Q: What is the target?

A: It is a DUF4258 domain-containing protein, or possibly one domain of it.

Q: The target sequence is MRNEKITYRLHSVKRMFERKISAEEVRYVLETGEAIEEYPDDTPYPSRLILGCYKGRIIHIVAANNRLDEEIIVITVYEPDPSEWDQECKKRIR

The starting design, a 69-residue minibinder, is QRSFRELFRELMRMLMDEESDDFEAFARLFRELRRMNGEDSTAELSEEERRMWQEMFRFMNEVVRDQDR

Structure prediction before any mutation:
């Protein structure tokens, strides 16, 4: 993988701290996870919803890719709520 | 010069404020607290505040390290 810079919106840092999700876990999911939704109209950069699993924990990350500065911007991080997502955490319920 | 306790409480206010989304300001404040960090300065905090600072210290050191690459 290329050595892209990872930057964080403060919103994502708030969720990571609240849920005890480390920067190591975020990097792992960004490198190995599956993009399950695309948001091409997001500004200033298109973003994606990425599904990953780190040591048994299922994690969703919304991230944008600023290709001009070779930067991945972590917008939000959370554990999918099973009442809102299917068993694979890939499709929304409702 | 503001005390460690004043700056720590400001850091926690930024963390809880849903309208704040200025990571750079948050990271700068964290780095200032990290520079001041020590037994004397953290003694100003309550036991609960000290526990939260220790957790924040470990957490944010990983976060800011990604930016220092």
């Amino acid at each position: 993988m290329r050595n892209e810079k990872i930057t964080y919106r403060l919103h994502s840092v708030k969720r990571m701290f609240e849920r005890k999700i480390s920067a190591e876990e975020v990097r792992y999911v960004l490198e190995t996870g599956e993009a399950i939704e695309e948001y091409p109209d997001d500004t200033p950069y298109p973003s994606r919803l990425i599904l990953g699993c780190y040591k048994g924990r299922i994690i969703h990350i919304v991230a944008a890719n600023n290709r001009l500065d070779e930067e991945i911007i972590v917008i939000t991080v959370y554990e999918p709520d099973p009442s809102e997502w299917d068993q694979e955490c890939k499709k929304r319920i409702r | 010069q503001r005390s460690f306790r004043e700056l720590f409480r400001e850091l926690m206010r930024m963390l809880m404020d849903e309208e704040s989304d200025d990571f750079e300001a948050f990271a700068r404040l964290f780095r200032e607290l990290r520079r001041m960090n020590g037994e004397d300065s953290t003694a100003e905090l309550s036991e609960e505040e000290r526990r939260m600072w220790q957790e924040m210290f470990r957490f944010m050191n990983e976060v800011v390290r990604d930016q220092d690459r």

Where does it sit?

A: It covers the target's strand around Tyr8, the helix from Leu10 to Phe17, and the following loop and helix as far as Arg27. The binder uses its first, second and fourth helices and the loop joining the first two. All structures and binding effects here are computed, not measured. Substitutions are in the binder, and each variant is built on and compared with the working design, the best so far.

Q: What is the expected affinity change for the Ser20Leu, Phe23Val and Phe26Leu variant?

A: A large decrease. In the second helix, Phe23 spans target Tyr8, Leu10 and Val13, whereas valine reaches only Leu10. Both new leucines touch that same target residue, and loop position 20 keeps its backbone hydrogen bond to target Lys14. Shrinking two aromatic side chains probably leaves this hydrophobic patch underfilled.

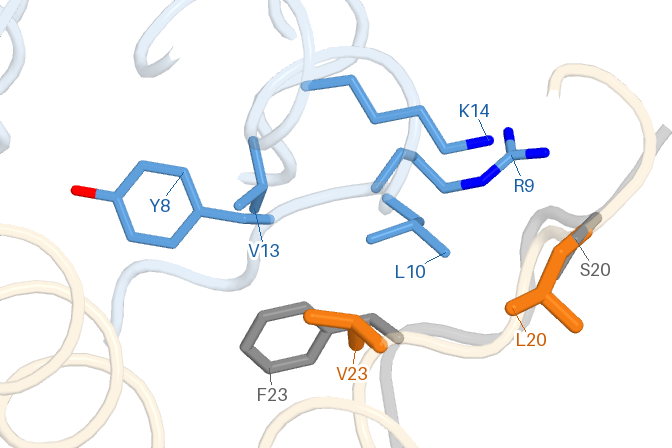
Phe23Val and Ser20Leu near target Tyr8, Leu10, Val13 and Lys14, with old side chains gray, new ones orange and target residues blue. Only one of the repeated predictions is pictured each time, with dashes for its possible hydrogen bonds; some don't hold up in repeat predictions, and the text doesn't count them.

Q: Characterise the predicted binding outcome of Glu18Gln, Glu55Trp and Val63Ile.

A: Greatly impaired binding. Two salt bridges disappear, from loop Glu18 to target Arg15 and from fourth-helix Glu55 to target Lys20. Tryptophan lies against target Phe17 and Lys20, and Ile63 still meets target Tyr8, but binder Phe59 loses target Phe17. The added bulk may disturb the fit.

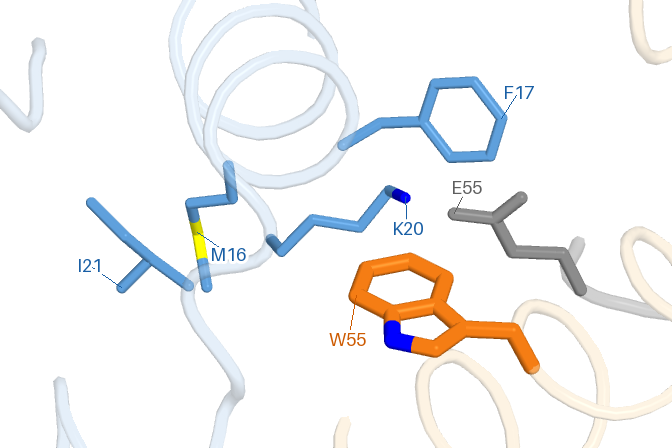
Glu55Trp beside target Met16, Phe17, Lys20 and Ile21.

Q: Do Arg5Lys, Ser20Val and Val64Leu leave predicted binding unchanged?

A: No, it goes up, and this becomes the working design. Positions 5 and 64, in the first and fourth helices, have no lasting target contact before or after. Val20 keeps serine's bond to target Lys14, which uses the backbone. The contacts do not explain the gain.

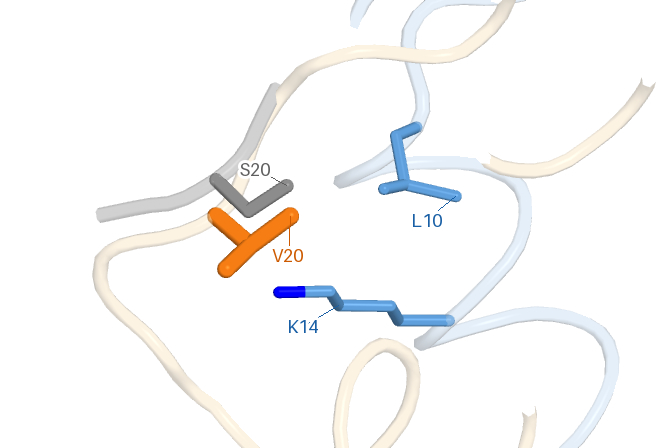
Ser20Val beside target Leu10 and Lys14.

Q: How would Met12Gly, Asp17Asn and Met52Lys change the binder's modelled engagement with the target?

A: They weaken it greatly, leaving no reliable placement. Beforehand, Met52 in the fourth helix rests on target Phe17, loop Asp17 bonds through its backbone to target Lys14, and Met12 has no stable contact. Glycine may destabilise the first helix, and lysine puts charge beside an aromatic patch, but neither effect is isolated.

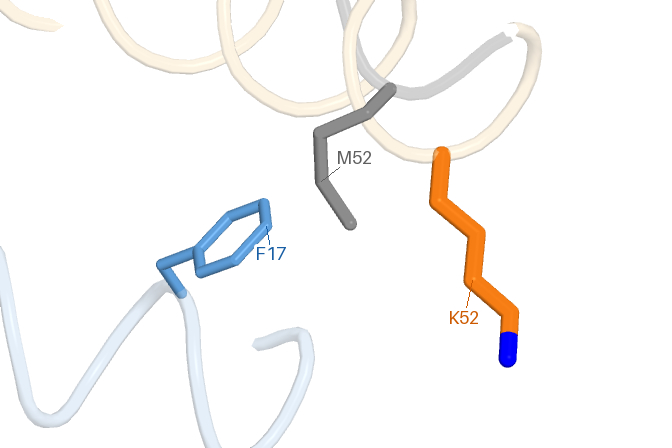
Met52Lys beside target Phe17.

Q: What affinity change is expected from Asp21Ser, Phe59Leu and Glu62Gln?

A: A large decrease, with the binder's position uncertain. Loop Asp21 normally forms a salt bridge with target Arg9 and hydrogen bonds to the backbone of target Leu10 and His11. In the fourth helix, Phe59 covers target Val13, Met16 and Phe17, while Glu62 only grazes target Ala23. A carboxylate suits the exposed backbone NH groups at a helix's start, so losing Asp21 is a plausible cause.

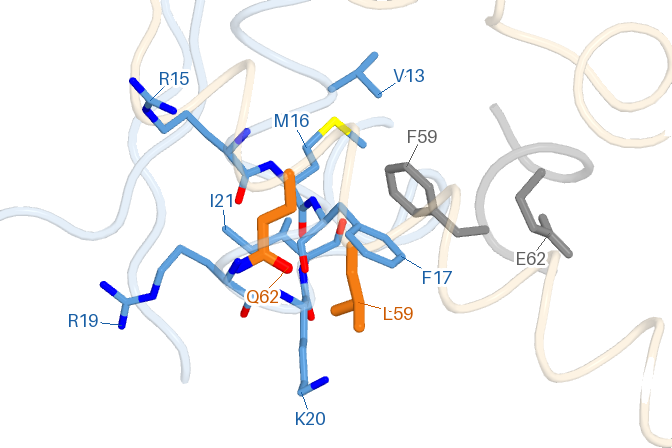
Phe59Leu and Glu62Gln laid onto the earlier design's pose, near target Val13, Met16, Phe17 and Lys20.

Q: Characterise the computed outcome of Leu11Met, Glu55Arg and Phe59Leu.

A: Improved binding, and all three join the working design. Arg55 gives up glutamate's salt bridge but lies along target Phe17 and Lys20 and hydrogen-bonds to the Phe17 backbone, a suitable job for a long donor. Leu59 keeps target Met16 and Phe17 but loses Val13, and position 11 stays out of contact. Binder Met12 now reaches target Phe17, and Glu62 bonds to the target's Ala23 backbone. No substitution earns sole credit, but Phe59Leu alone seems unlikely to explain the previous setback.

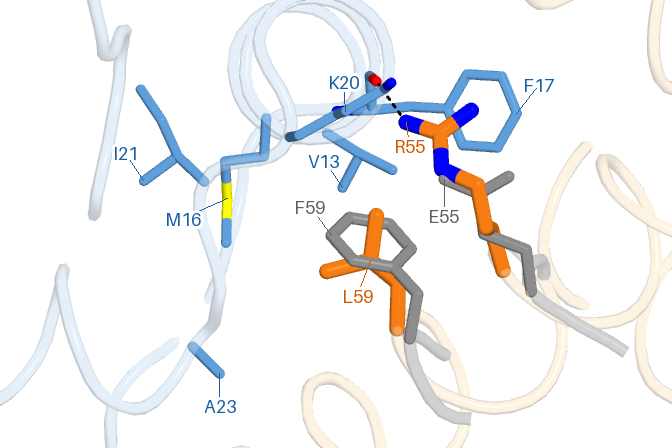
Phe59Leu and Glu55Arg near target Met16, Phe17, Lys20 and Ala23.

Q: Is predicted binding unchanged by Met12Val, Glu18Lys and Asp21Val?

A: No, it goes down. Val12 no longer reaches target Phe17, Lys18 cannot pair with target Arg15, and Val21 trades aspartate's salt bridge and hydrogen bonds for a faint touch on target Leu10. Removing two acids probably suits this basic surface poorly.

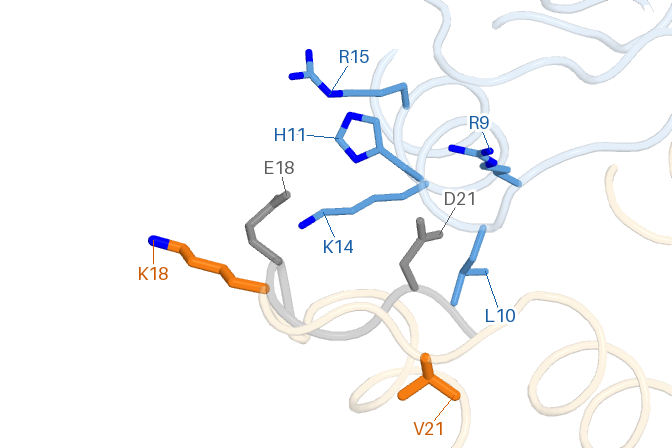
Asp21Val and Glu18Lys near target Arg9, Leu10, His11 and Arg15.

Q: How would Asp17Asn, Arg55Leu and Gln67Asn alter predicted engagement?

A: They leave it about the same and are not kept. Position 17 loses target Lys14, Leu55 loses arginine's hydrogen bond, and the salt bridge from binder Glu18 opens. Near the binder's end, Gln67's bond to the target's Tyr8 backbone gives way to a backbone bond between Asn67 and target Ile6. New contacts from binder Leu15 to target Leu10 and Val13 may compensate.

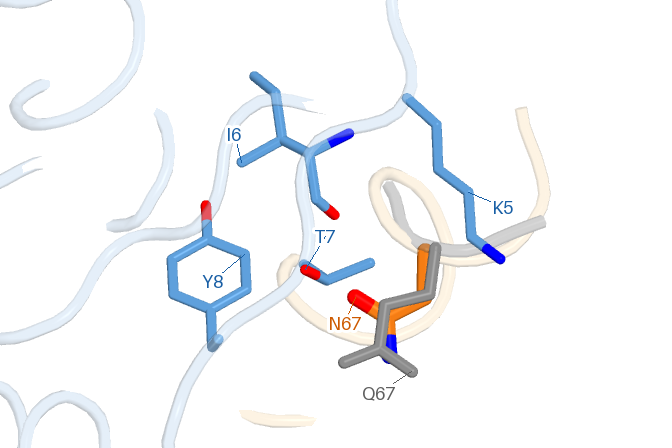
Gln67Asn beside target Lys5, Ile6, Thr7 and Tyr8.

Q: What is the expected affinity change for Asp17Asn, Val20Ala and Met52Arg?

A: None to speak of, so the working design stands. Positions 17 and 20 lose their bonds to target Lys14, and binder Glu18 its salt bridge, while binder Leu15 again gains contacts. Arg52 rests on target Phe17 as methionine does. Asp17Asn and a positive charge at 52 can thus be tolerated, which points towards Met12Gly in the earlier loss.

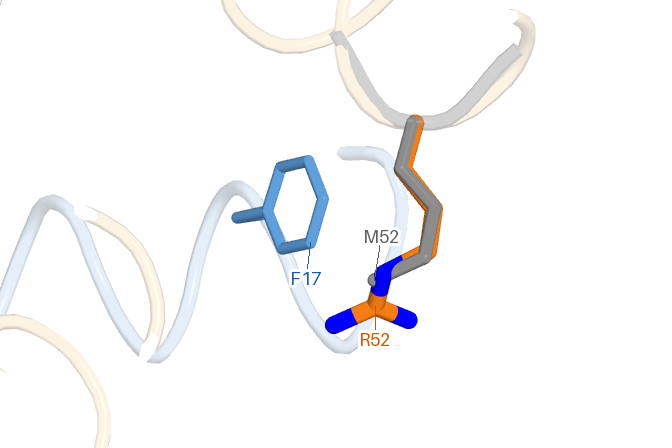
Met52Arg beside target Phe17.

Q: Characterise the modelled outcome of Leu15Asp, Met56Leu and Glu62Ser.

A: Impaired binding. Leu15, in the first helix, lies against target Lys14 and Phe17, and aspartate holds neither. Ser62 loses the backbone bond to target Ala23, while Leu56 preserves methionine's contact with target Phe17. Lost hydrophobic cover at 15 and shorter reach at 62 probably contribute.

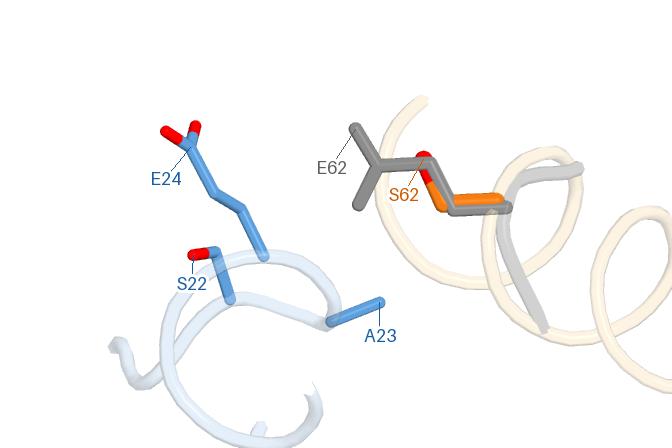
Glu62Ser beside target Ser22, Ala23 and Glu24.

Q: Do Val20Ile, Val63Ser and Asp66Gln leave computed binding unchanged?

A: No, it goes down. Asp66, in the fourth helix, hydrogen-bonds to target Tyr8 and pairs with target Arg27, whereas neutral glutamine only brushes target Lys5 and Ile6. Ser63 still meets target Tyr8 but offers less nonpolar surface, and Ile20 loses the bond to target Lys14. The missing acid is a likely contributor.

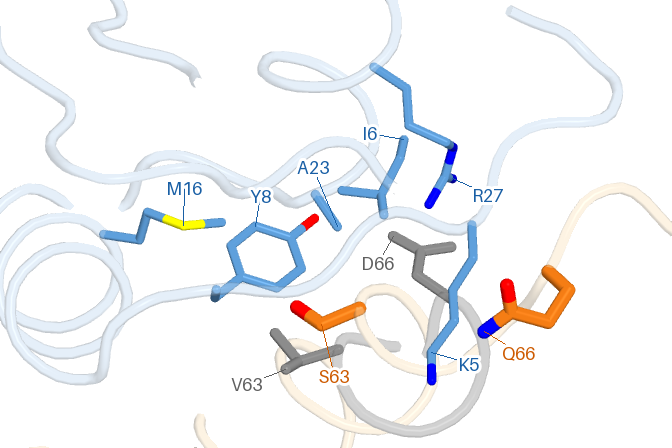
Asp66Gln and Val63Ser near target Lys5, Ile6, Tyr8 and Arg27.

Q: How would Phe23Tyr, Leu59Glu and Val63Ala change modelled engagement?

A: They weaken it sharply, and no trustworthy arrangement emerges. Phe23 and Val63 normally flank target Tyr8, and Leu59 covers target Met16 and Phe17. Adding a hydroxyl and a charge here while trimming position 63 probably spoils the hydrophobic centre.

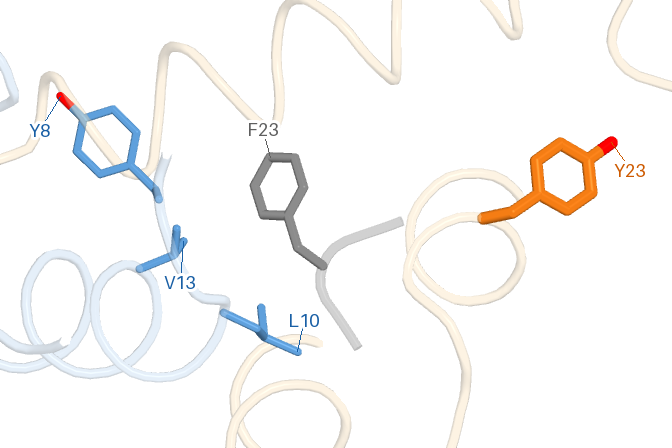
Phe23Tyr laid onto the earlier design's pose, beside target Tyr8, Leu10 and Val13.

Q: What affinity change is expected for Met14Gln, Asp17Thr and Glu18Arg?

A: A large decrease. Binder Met14's light touch and Asp17's backbone bond, both with target Lys14, vanish along with Glu18's salt bridge. Binder Asp21 also loses its pairing with target Arg9, and Phe23 loses target Tyr8. Since other variants tolerate losing the bonds at 17 and 18, this wider disruption, perhaps from charge repulsion, may matter more.

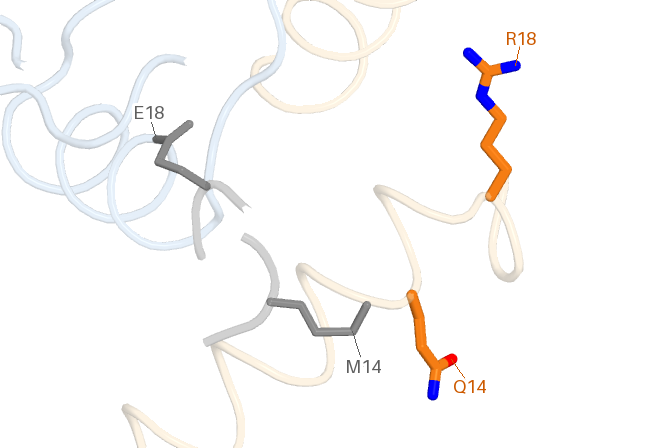
Glu18Arg and Met14Gln, with the old binder laid onto the new pose and no target residue close enough to draw.

Q: Characterise the predicted outcome of Leu15Phe, Phe23Glu and Met56Pro.

A: Severely impaired binding. Glu23 abandons target Tyr8 and Val13 and takes over the bonds to target Arg9 and Leu10, which binder Asp21 loses. Phe15 adds target Val13 to leucine's contacts. Pro56 still meets target Phe17 but may distort the fourth helix. The new polar bonds seem to be poor compensation for the aromatic ring at 23.

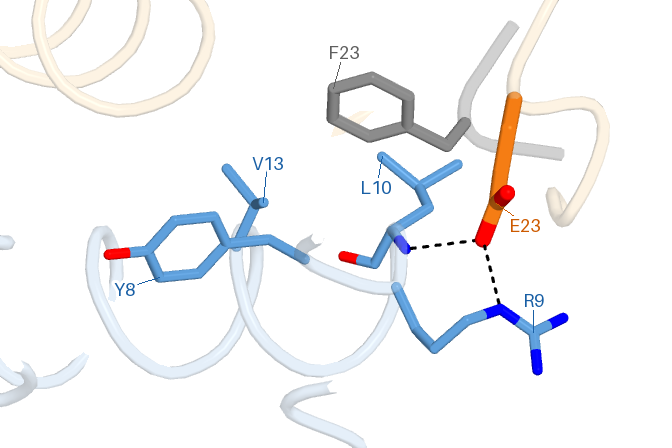
Phe23Glu beside target Tyr8, Arg9, Leu10 and Val13.

Q: Is modelled binding unchanged by Glu18Leu, Leu59Ala and Gln67Ser?

A: No, it drops steeply. Ala59 loses target Met16 and hardly reaches Phe17, which binder Met12 also leaves. Leu18 cannot form the salt bridge, and Ser67 exchanges glutamine's hold on target Thr7 and Tyr8 for a bond to the target's Ile6 backbone. A gap at 59 is a plausible cause.

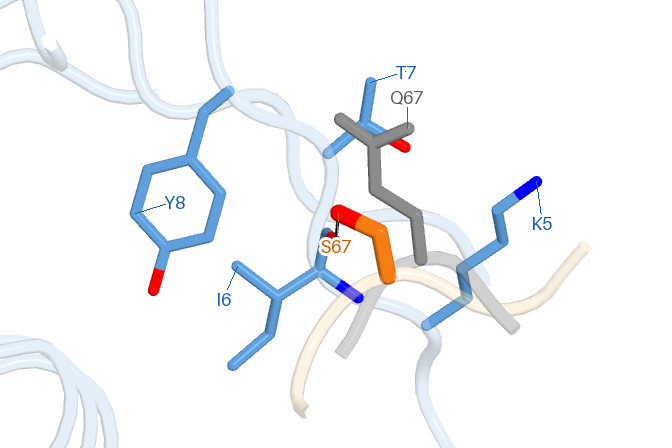
Gln67Ser beside target Lys5, Ile6, Thr7 and Tyr8.

Q: How would Phe23Trp, Glu62Leu and Asp66Asn change predicted engagement?

A: They weaken it. Trp23 retains only target Val13, suggesting that the larger ring fits less well. Leu62 cannot hydrogen-bond to target Ala23. Asn66 still bonds to target Tyr8 and adds a backbone bond to target Ile6, but loses the salt bridge with target Arg27.

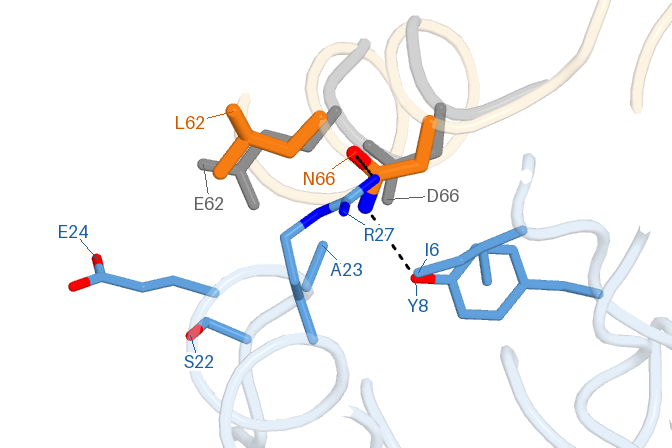
Asp66Asn and Glu62Leu near target Ile6, Tyr8, Ala23 and Arg27.

Q: Which design is best overall?

A: The one carrying Arg5Lys, Leu11Met, Ser20Val, Glu55Arg, Phe59Leu and Val64Leu. It is predicted to bind far better than the start, with a confidently modelled interface.

Its sequence is QRSFKELFREMMRMLMDEEVDDFEAFARLFRELRRMNGEDSTAELSEEERRMWQRMFRLMNEVLRDQDR

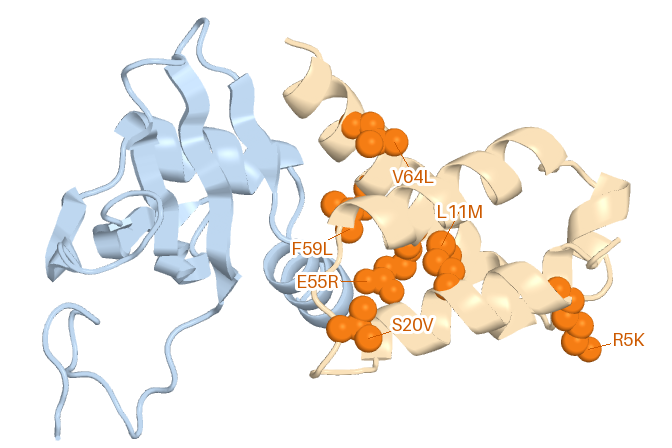
The whole final complex, with the target pale blue, the binder pale orange and side chains that differ from the start as orange spheres.

Q: What does this target want from a binder?

A: The predictions favor a hydrophobic centre edged with acids, though grouped substitutions make each preference an inference. Binder Phe23, supported by Phe26 and Val63, covers the patch of target Tyr8, Leu10 and Val13. Target Phe17 is best surrounded by sizeable nonpolar side chains at binder positions 12, 15, 56 and 59.

At the edges, the predictions favor binder Asp21 at the start of the target's helix, Asp66 between target Tyr8 and Arg27, and Glu62 by target Ala23. Arginine suits position 55, although leucine is tolerated, and positions 17, 20, 52 and 67 allow some variety. Every variant replacing binder Glu18 fares worse, though its salt bridge appears dispensable.

The predictions argue against replacing Phe23, even with another aromatic, placing charge at 15 or 59, shrinking 59 to alanine, removing the edge acids, or putting glycine or proline within the binder's helices.